Designing a minibinder against dihydroanticapsin 7-dehydrogenase

The target was dihydroanticapsin 7-dehydrogenase from Gammaproteobacteria, or possibly one domain of it. Its binding site was made mostly of loops, bordered by helices.

Target sequence: MPEDFDFSGKTVLVTGGAQGIGRAIVEVFALRGARVMIADLRLTQAQALAEDLTARACQVEAVDIDLADATAVFKLVKGIERDWGRLDILIHNAGYFPLTPFVEITPSILDRTLAVNLSALFWLTQAALPMFQRQGSGCVLVTSSVTGPRVAYPGLSHYAASKAGVNGFIRNAALELAGYQVRVNGVEPGMIATPAMDNLGDDQVNGDIASRVPLGRLGTAEDIAGAMLFLASDLAAYITGQTIVVDGGSTLPEV

Starting binder, 63 residues: MIYKLDDNVKAILISPEGPGAPIIRFEFKGKKILADQRNIDKLSDEEREIYKRAVKAFNEEQE

A model of the two together, with the target as the first chain:
Amino acid sequence: MPEDFDFSGKTVLVTGGAQGIGRAIVEVFALRGARVMIADLRLTQAQALAEDLTARACQVEAVDIDLADATAVFKLVKGIERDWGRLDILIHNAGYFPLTPFVEITPSILDRTLAVNLSALFWLTQAALPMFQRQGSGCVLVTSSVTGPRVAYPGLSHYAASKAGVNGFIRNAALELAGYQVRVNGVEPGMIATPAMDNLGDDQVNGDIASRVPLGRLGTAEDIAGAMLFLASDLAAYITGQTIVVDGGSTLPEV
Amino acid sequence: MIYKLDDNVKAILISPEGPGAPIIRFEFKGKKILADQRNIDKLSDEEREIYKRAVKAFNEEQE
Repeated sequence: MPEDFDFSGKTVLVTGGAQGIGRAIVEVFALRGARVMIADLRLTQAQALAEDLTARACQVEAVDIDLADATAVFKLVKGIERDWGRLDILIHNAGYFPLTPFVEITPSILDRTLAVNLSALFWLTQAALPMFQRQGSGCVLVTSSVTGPRVAYPGLSHYAASKAGVNGFIRNAALELAGYQVRVNGVEPGMIATPAMDNLGDDQVNGDIASRVPLGRLGTAEDIAGAMLFLASDLAAYITGQTIVVDGGSTLPEV
Repeated sequence: MIYKLDDNVKAILISPEGPGAPIIRFEFKGKKILADQRNIDKLSDEEREIYKRAVKAFNEEQE
């Protein structure tokens, strides 16, 4: 098997692709020959990434979208069908997760969390299904989290509920969509470093982090993107309804 | 991501999610501080306030 995985001829939609994990996902698929649409509320950042990758001979486009708007989600996917004619890999990575103590949760925060993290996944997948059916193939991937499905954390009750719901969607949608030759899987990230950490050179920060993670470091966005590449590849052809925990072992130790 | 909380303090987002997140690094009164939800009770009142302002910026950035 080629160690770089070849996605030439594949089309990919990545939500939340302008920064962080989403940016790494966009980069790894585009650099392996995929045609990628970045869907992000942060259009300026998404366009800058698309321009950078296009300058490197990749095929990347960007669109702004508020994923809480179901009508916009359907329009986005119909636009891909109109302009590209196919969608091979749908990656829902966008997330909304303001740290909010339980007693301060408002209907607005909860509704937006559920709409972006969970409901949008239903609409994206539903909207893509006609293309998947016509193609006789499809791959849906979701960025879940260890928070919710595996562990709990103060200030994230809304987020945890949404990510546990994502895992429920993954299992049930995988069963229902298998007959269309659509696989549905996810990745549960642990602690993932931002790019700002790379420039600090701070031994105290590195030491504190190492004590929290069995592999001795924070994960990188590329660690998550690698799992997404595998799940999207033909090597994962018999994998559906599953999540892969990518957390450096941080959820394994007894507290 | 770097949050400029006032002229004297920069807060740096180390990790936006996972156990203890958001993990925030800042310098205050000559000390380098790594703050998160797991160690907030060990921070001074001033350090805790800096962390809370960084969290507010983190939350607002998602709007």

All complexes here were modeled, and all binding outcomes were predictions drawn from them.

At the start, the binder's second strand ran along target T194, A196 and M197, its helix lay against target Y96 through L99, and its D36 formed a salt bridge with target R212. Each design was compared with the baseline, the best binder up to that point.

Were the binder to take on P to G at position 16 and E to Q at position 63, the predicted result would be improved binding. Binder P16, in a loop, had packed against target F97 and T194, which glycine only grazed. Q63 lacked the glutamate's hydrogen bond to target Y96. Nearby, binder E17 traded a hydrogen bond to target Y159 for packing against I21. Glycine may have let the loop resettle, but neither change was tested alone. This became the baseline.

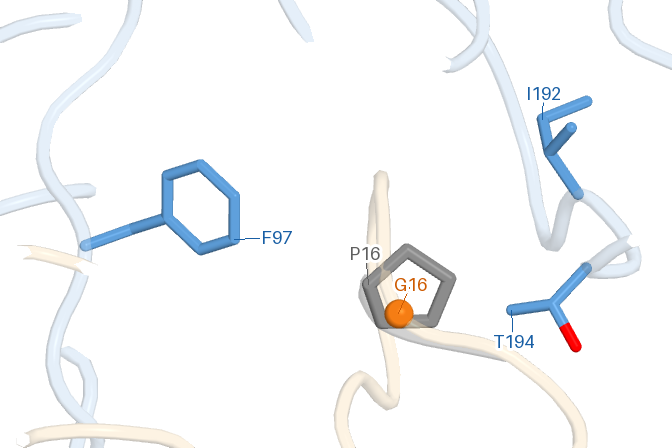
P to G at position 16, with the old side chain gray, the new orange, and target F97, I192 and T194 blue. Dashes in these pictures mark polar contacts in a single prediction; the discussion ignores those that don't recur across predictions.

The substitution of I to V at position 14 was predicted to leave affinity about the same. Both strand residues made a backbone hydrogen bond with target T194 and packed against M197, so the extra carbon seemed dispensable. The baseline stayed.

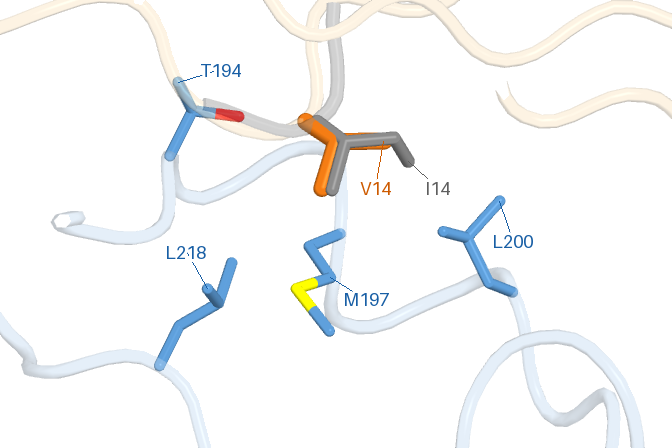
I to V at position 14, near target T194, M197 and L200.

With G to D at position 18, modeled binding was about as strong as in the baseline. This loop glycine had only brushed target Y159 and G190, and aspartate made similarly faint contacts around Q19 and F97. Neighboring binder residues gained some packing and lost some. The change was not kept.

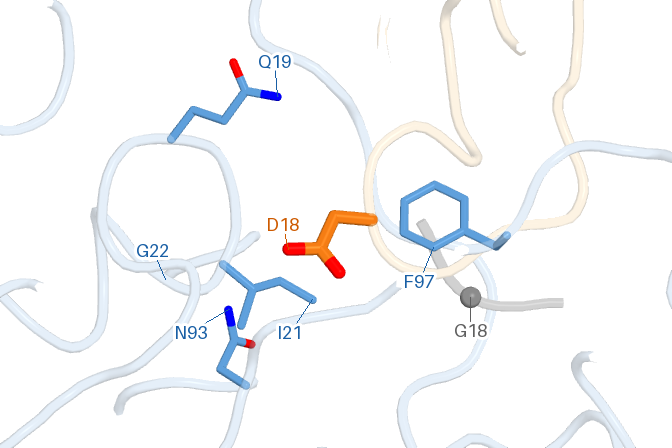
G to D at position 18, with the old binder overlaid on the new pose, near target Q19, I21 and F97.

Taking on M to Y at position 1 and E to Y at position 17 was predicted to weaken binding. Binder Y1 gained a hydrogen bond to target Q19. Y17 packed against target I21, P189 and I192 but lacked the glutamate's hydrogen bond to the I21 backbone. That loss may have mattered, though the effects could not be separated. Both changes were dropped.

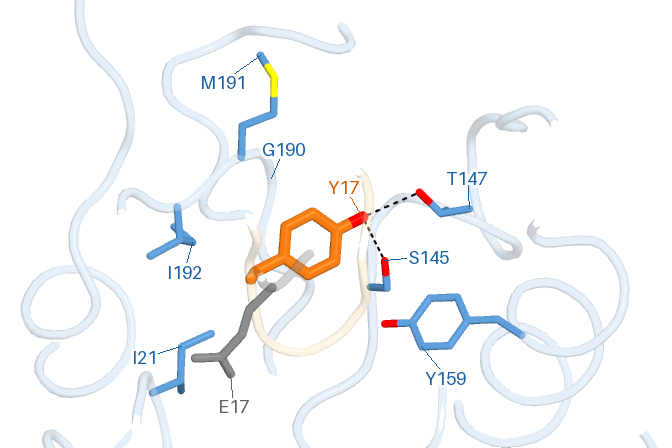
E to Y at position 17, near target I21, Y159 and I192.

The substitution of Q to L at position 62 was roughly neutral for predicted affinity. Leucine preserved this helix position's packing against target Y96, F97 and P98 but lost the hydrogen bond to the F97 backbone, suggesting that packing could suffice. The baseline kept glutamine.

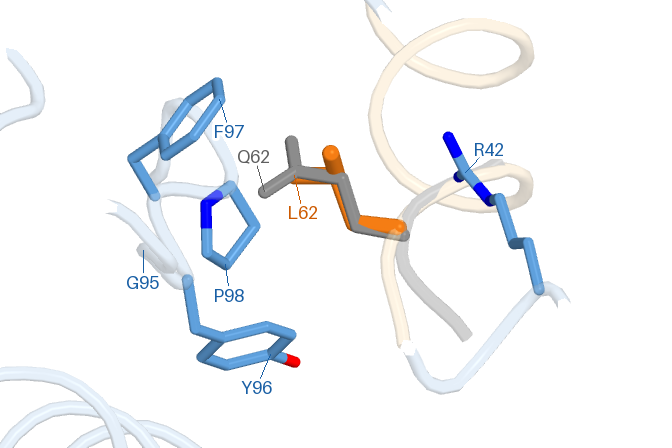
Q to L at position 62, near target Y96, F97 and P98.

In the design with R to L at position 38, modeled binding was stronger than in the baseline. Both loop residues packed against target Y153, but arginine also put a positive charge near target R212. Leucine probably helped by removing that repulsion, and this became the baseline.

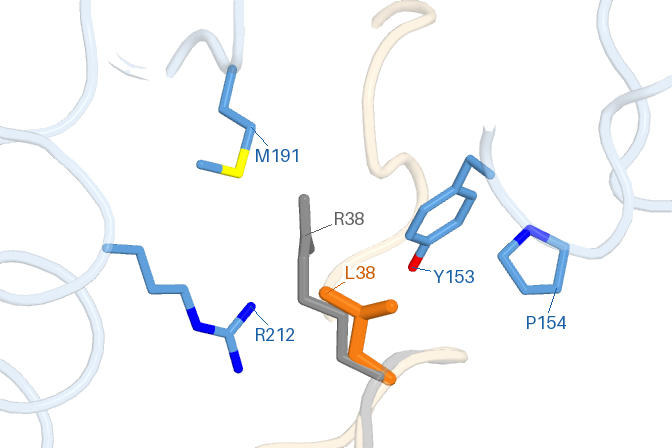
R to L at position 38, near target Y153 and R212.

Changing G to P at position 20 brought a predicted loss of binding. The binder's loop glycine had made a backbone hydrogen bond to target Y153. Proline packed against Y153 and M191 instead, and binder P19 lost its packing on target V146. The rigid ring may have distorted the loop. Glycine stayed.

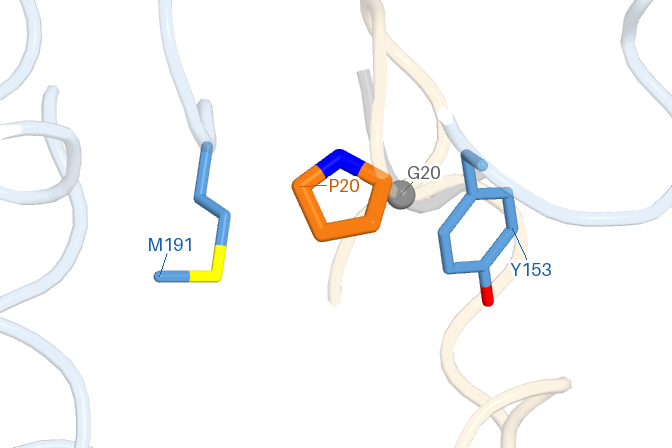
G to P at position 20, near target Y153 and M191.

The substitution of Q to M at position 37 reduced predicted affinity. Like glutamine, methionine in this loop packed against target L99, Y153 and P154 and made a backbone hydrogen bond to Y153, so local contacts did not explain the result. Farther away, binder R25 and L34 lost packing on target L200 and I209, respectively. The baseline stood.

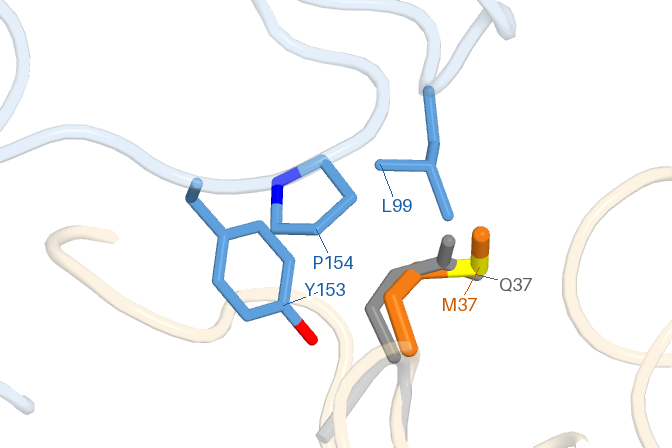
Q to M at position 37, near target L99, Y153 and P154.

With S to D at position 15 and K to T at position 32, modeled binding was weaker than in the baseline. Binder S15, in the second strand, had donated a hydrogen bond to the target I192 backbone. Aspartate, normally only an acceptor, packed against M191 instead. Position 32 grazed target V205 either way, making the lost bond the likelier, though unproven, cause. Neither change was kept.

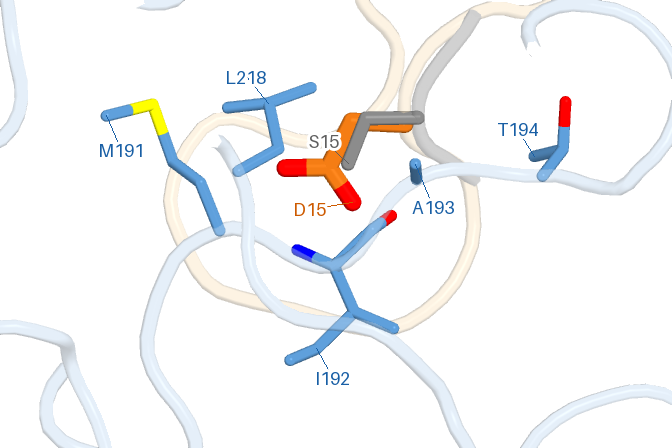
S to D at position 15, near target M191, I192 and T194.

Were the binder to take on Q to G at position 37, the expected result would be a large loss of binding. The backbone hydrogen bond to target Y153 survived, but packing against L99, Y153 and P154 vanished. Filling this space seemed important, although methionine had shown that bulk alone did not match glutamine. The baseline was unchanged.

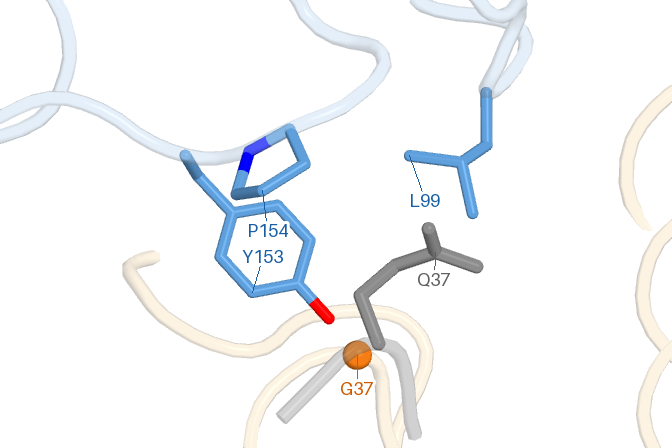
Q to G at position 37, near target L99, Y153 and P154.

The substitutions of Q to R at position 37 and Q to N at position 62 greatly reduced predicted affinity. The binder could not be placed reliably, so its new contacts were unknown. Both glutamines had packed against the target's Y96 to L99 stretch, and either change could have been responsible. Both were discarded.

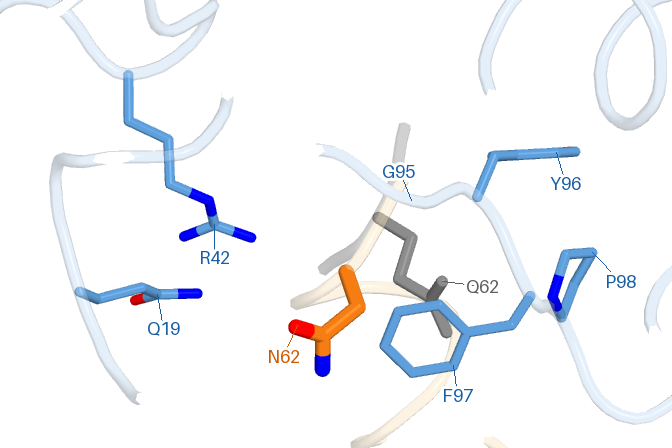
Q to N at position 62, near target Y96, F97 and P98.

In the design with I to V at position 23 and R to N at position 25, modeled binding was weaker than in the baseline. Both changes shortened side chains in the third strand. Position 23 had touched the target only lightly, while R25 had packed against target L200 and V205, which asparagine scarcely reached. Lost reach was a plausible cause, though neither change was isolated. The baseline remained.

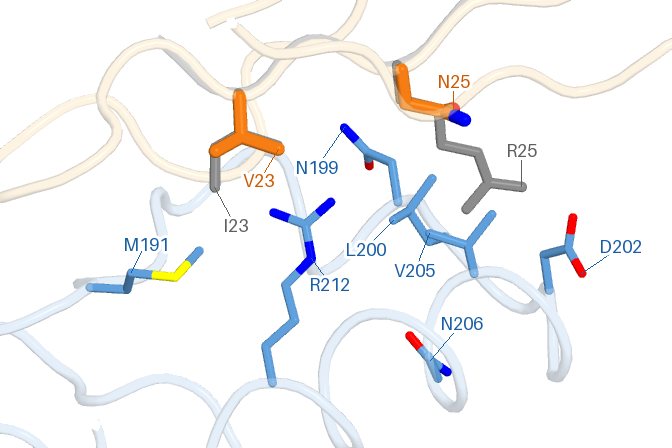
I to V at position 23 and R to N at position 25, near target M191, L200 and V205.

Changing E to F at position 17 led to a predicted loss of binding. Phenylalanine packed against target I21, T143 and P189 and gained a backbone hydrogen bond with I192. Like tyrosine, however, it lost the hydrogen bond to the I21 backbone, suggesting that this spot preferred a polar acceptor to a ring. Glutamate stayed.

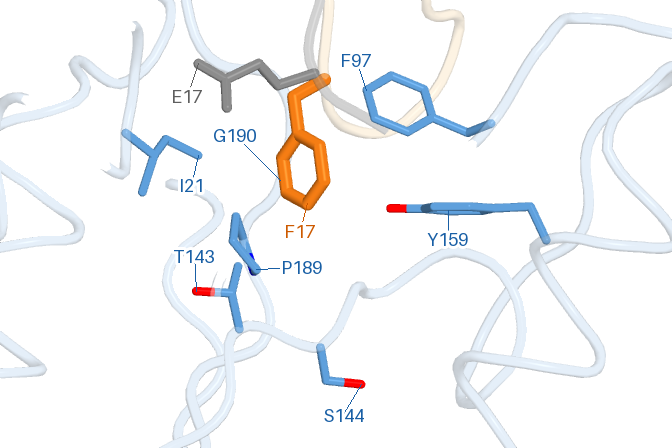
E to F at position 17, near target I21, T143 and P189.

The substitution of P to A at position 19 enhanced predicted affinity. Proline had packed against target V146 and G190. Alanine packed against G190 and M191 and made backbone hydrogen bonds with T147 and G190. Binder G18 gained backbone hydrogen bonds to target S145 and Y159, while binder G20 lost its bond to Y153. Freeing the backbone NH and relaxing the loop probably allowed this network. This became the baseline.

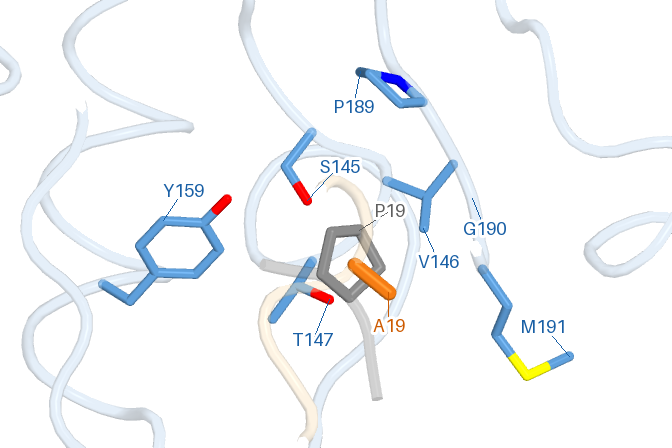
P to A at position 19, near target T147, G190 and M191.

With G to T at position 18, modeled binding was far weaker than in the baseline. The backbone hydrogen bonds from this position to target S145 and Y159 disappeared. Threonine packed against target Q19 and G20 and hydrogen-bonded to the I21 backbone, apparently displacing binder E17. Aspartate may have been tolerated earlier because glycine had not yet formed those bonds. The change was dropped.

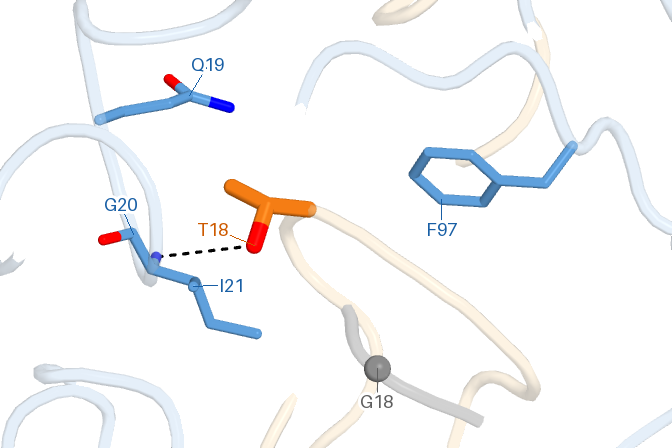
G to T at position 18, with the old binder overlaid on the new pose, near target Q19, G20 and I21.

Taking on I to V at position 14 and D to A at position 36 brought a large predicted loss of binding, and no dependable pose emerged. Valine had been neutral in an earlier baseline, so suspicion fell on alanine, which could not sustain the loop's salt bridge with target R212. Alanine was never tested alone, however. Neither change was kept.

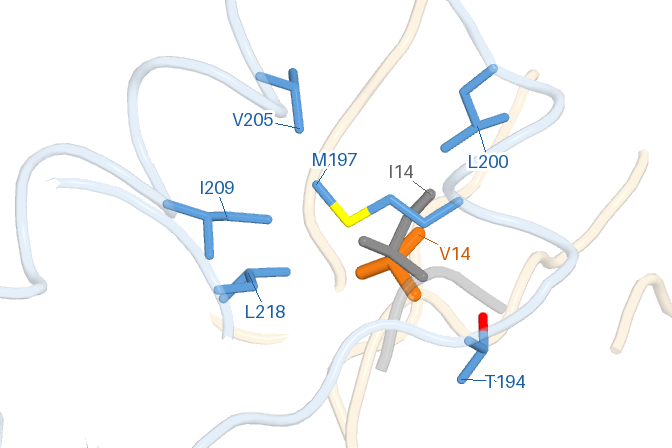
I to V at position 14, near target T194, M197 and L200.

The best design carried P to G at position 16, P to A at position 19, R to L at position 38 and E to Q at position 63. It had a confidently modeled interface and was predicted to bind far better than the starting binder.

Final binder: MIYKLDDNVKAILISGEGAGAPIIRFEFKGKKILADQLNIDKLSDEEREIYKRAVKAFNEEQQ

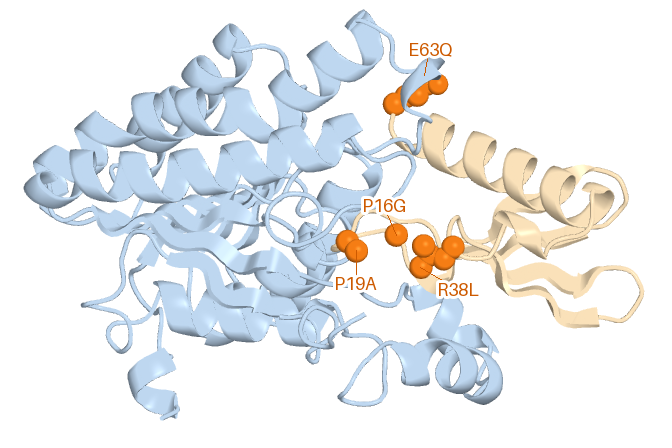
The final complex, with the target pale blue, the binder pale orange, and side chains differing from the start as orange spheres.

The predictions favored a binder strand held against target T194 and I192, with isoleucine or valine at position 14 and probably a hydrogen-bond donor at 15. In the following loop they favored glutamate at 17 and small residues at 18 through 20, leaving the backbone free to meet target S145, T147, Y159 and G190. They disfavored aromatic rings at 17, threonine at 18 and proline at 19 or 20.

Elsewhere, the predictions favored glutamine over methionine or glycine at binder position 37, against target L99, Y153 and P154, and accepted glutamine or leucine at 62, against Y96 and F97. Near target R212 they favored leucine over a positive charge at 38 and, less certainly, an acidic residue at 36. A long side chain at 25, reaching target L200 and V205, also seemed worth keeping.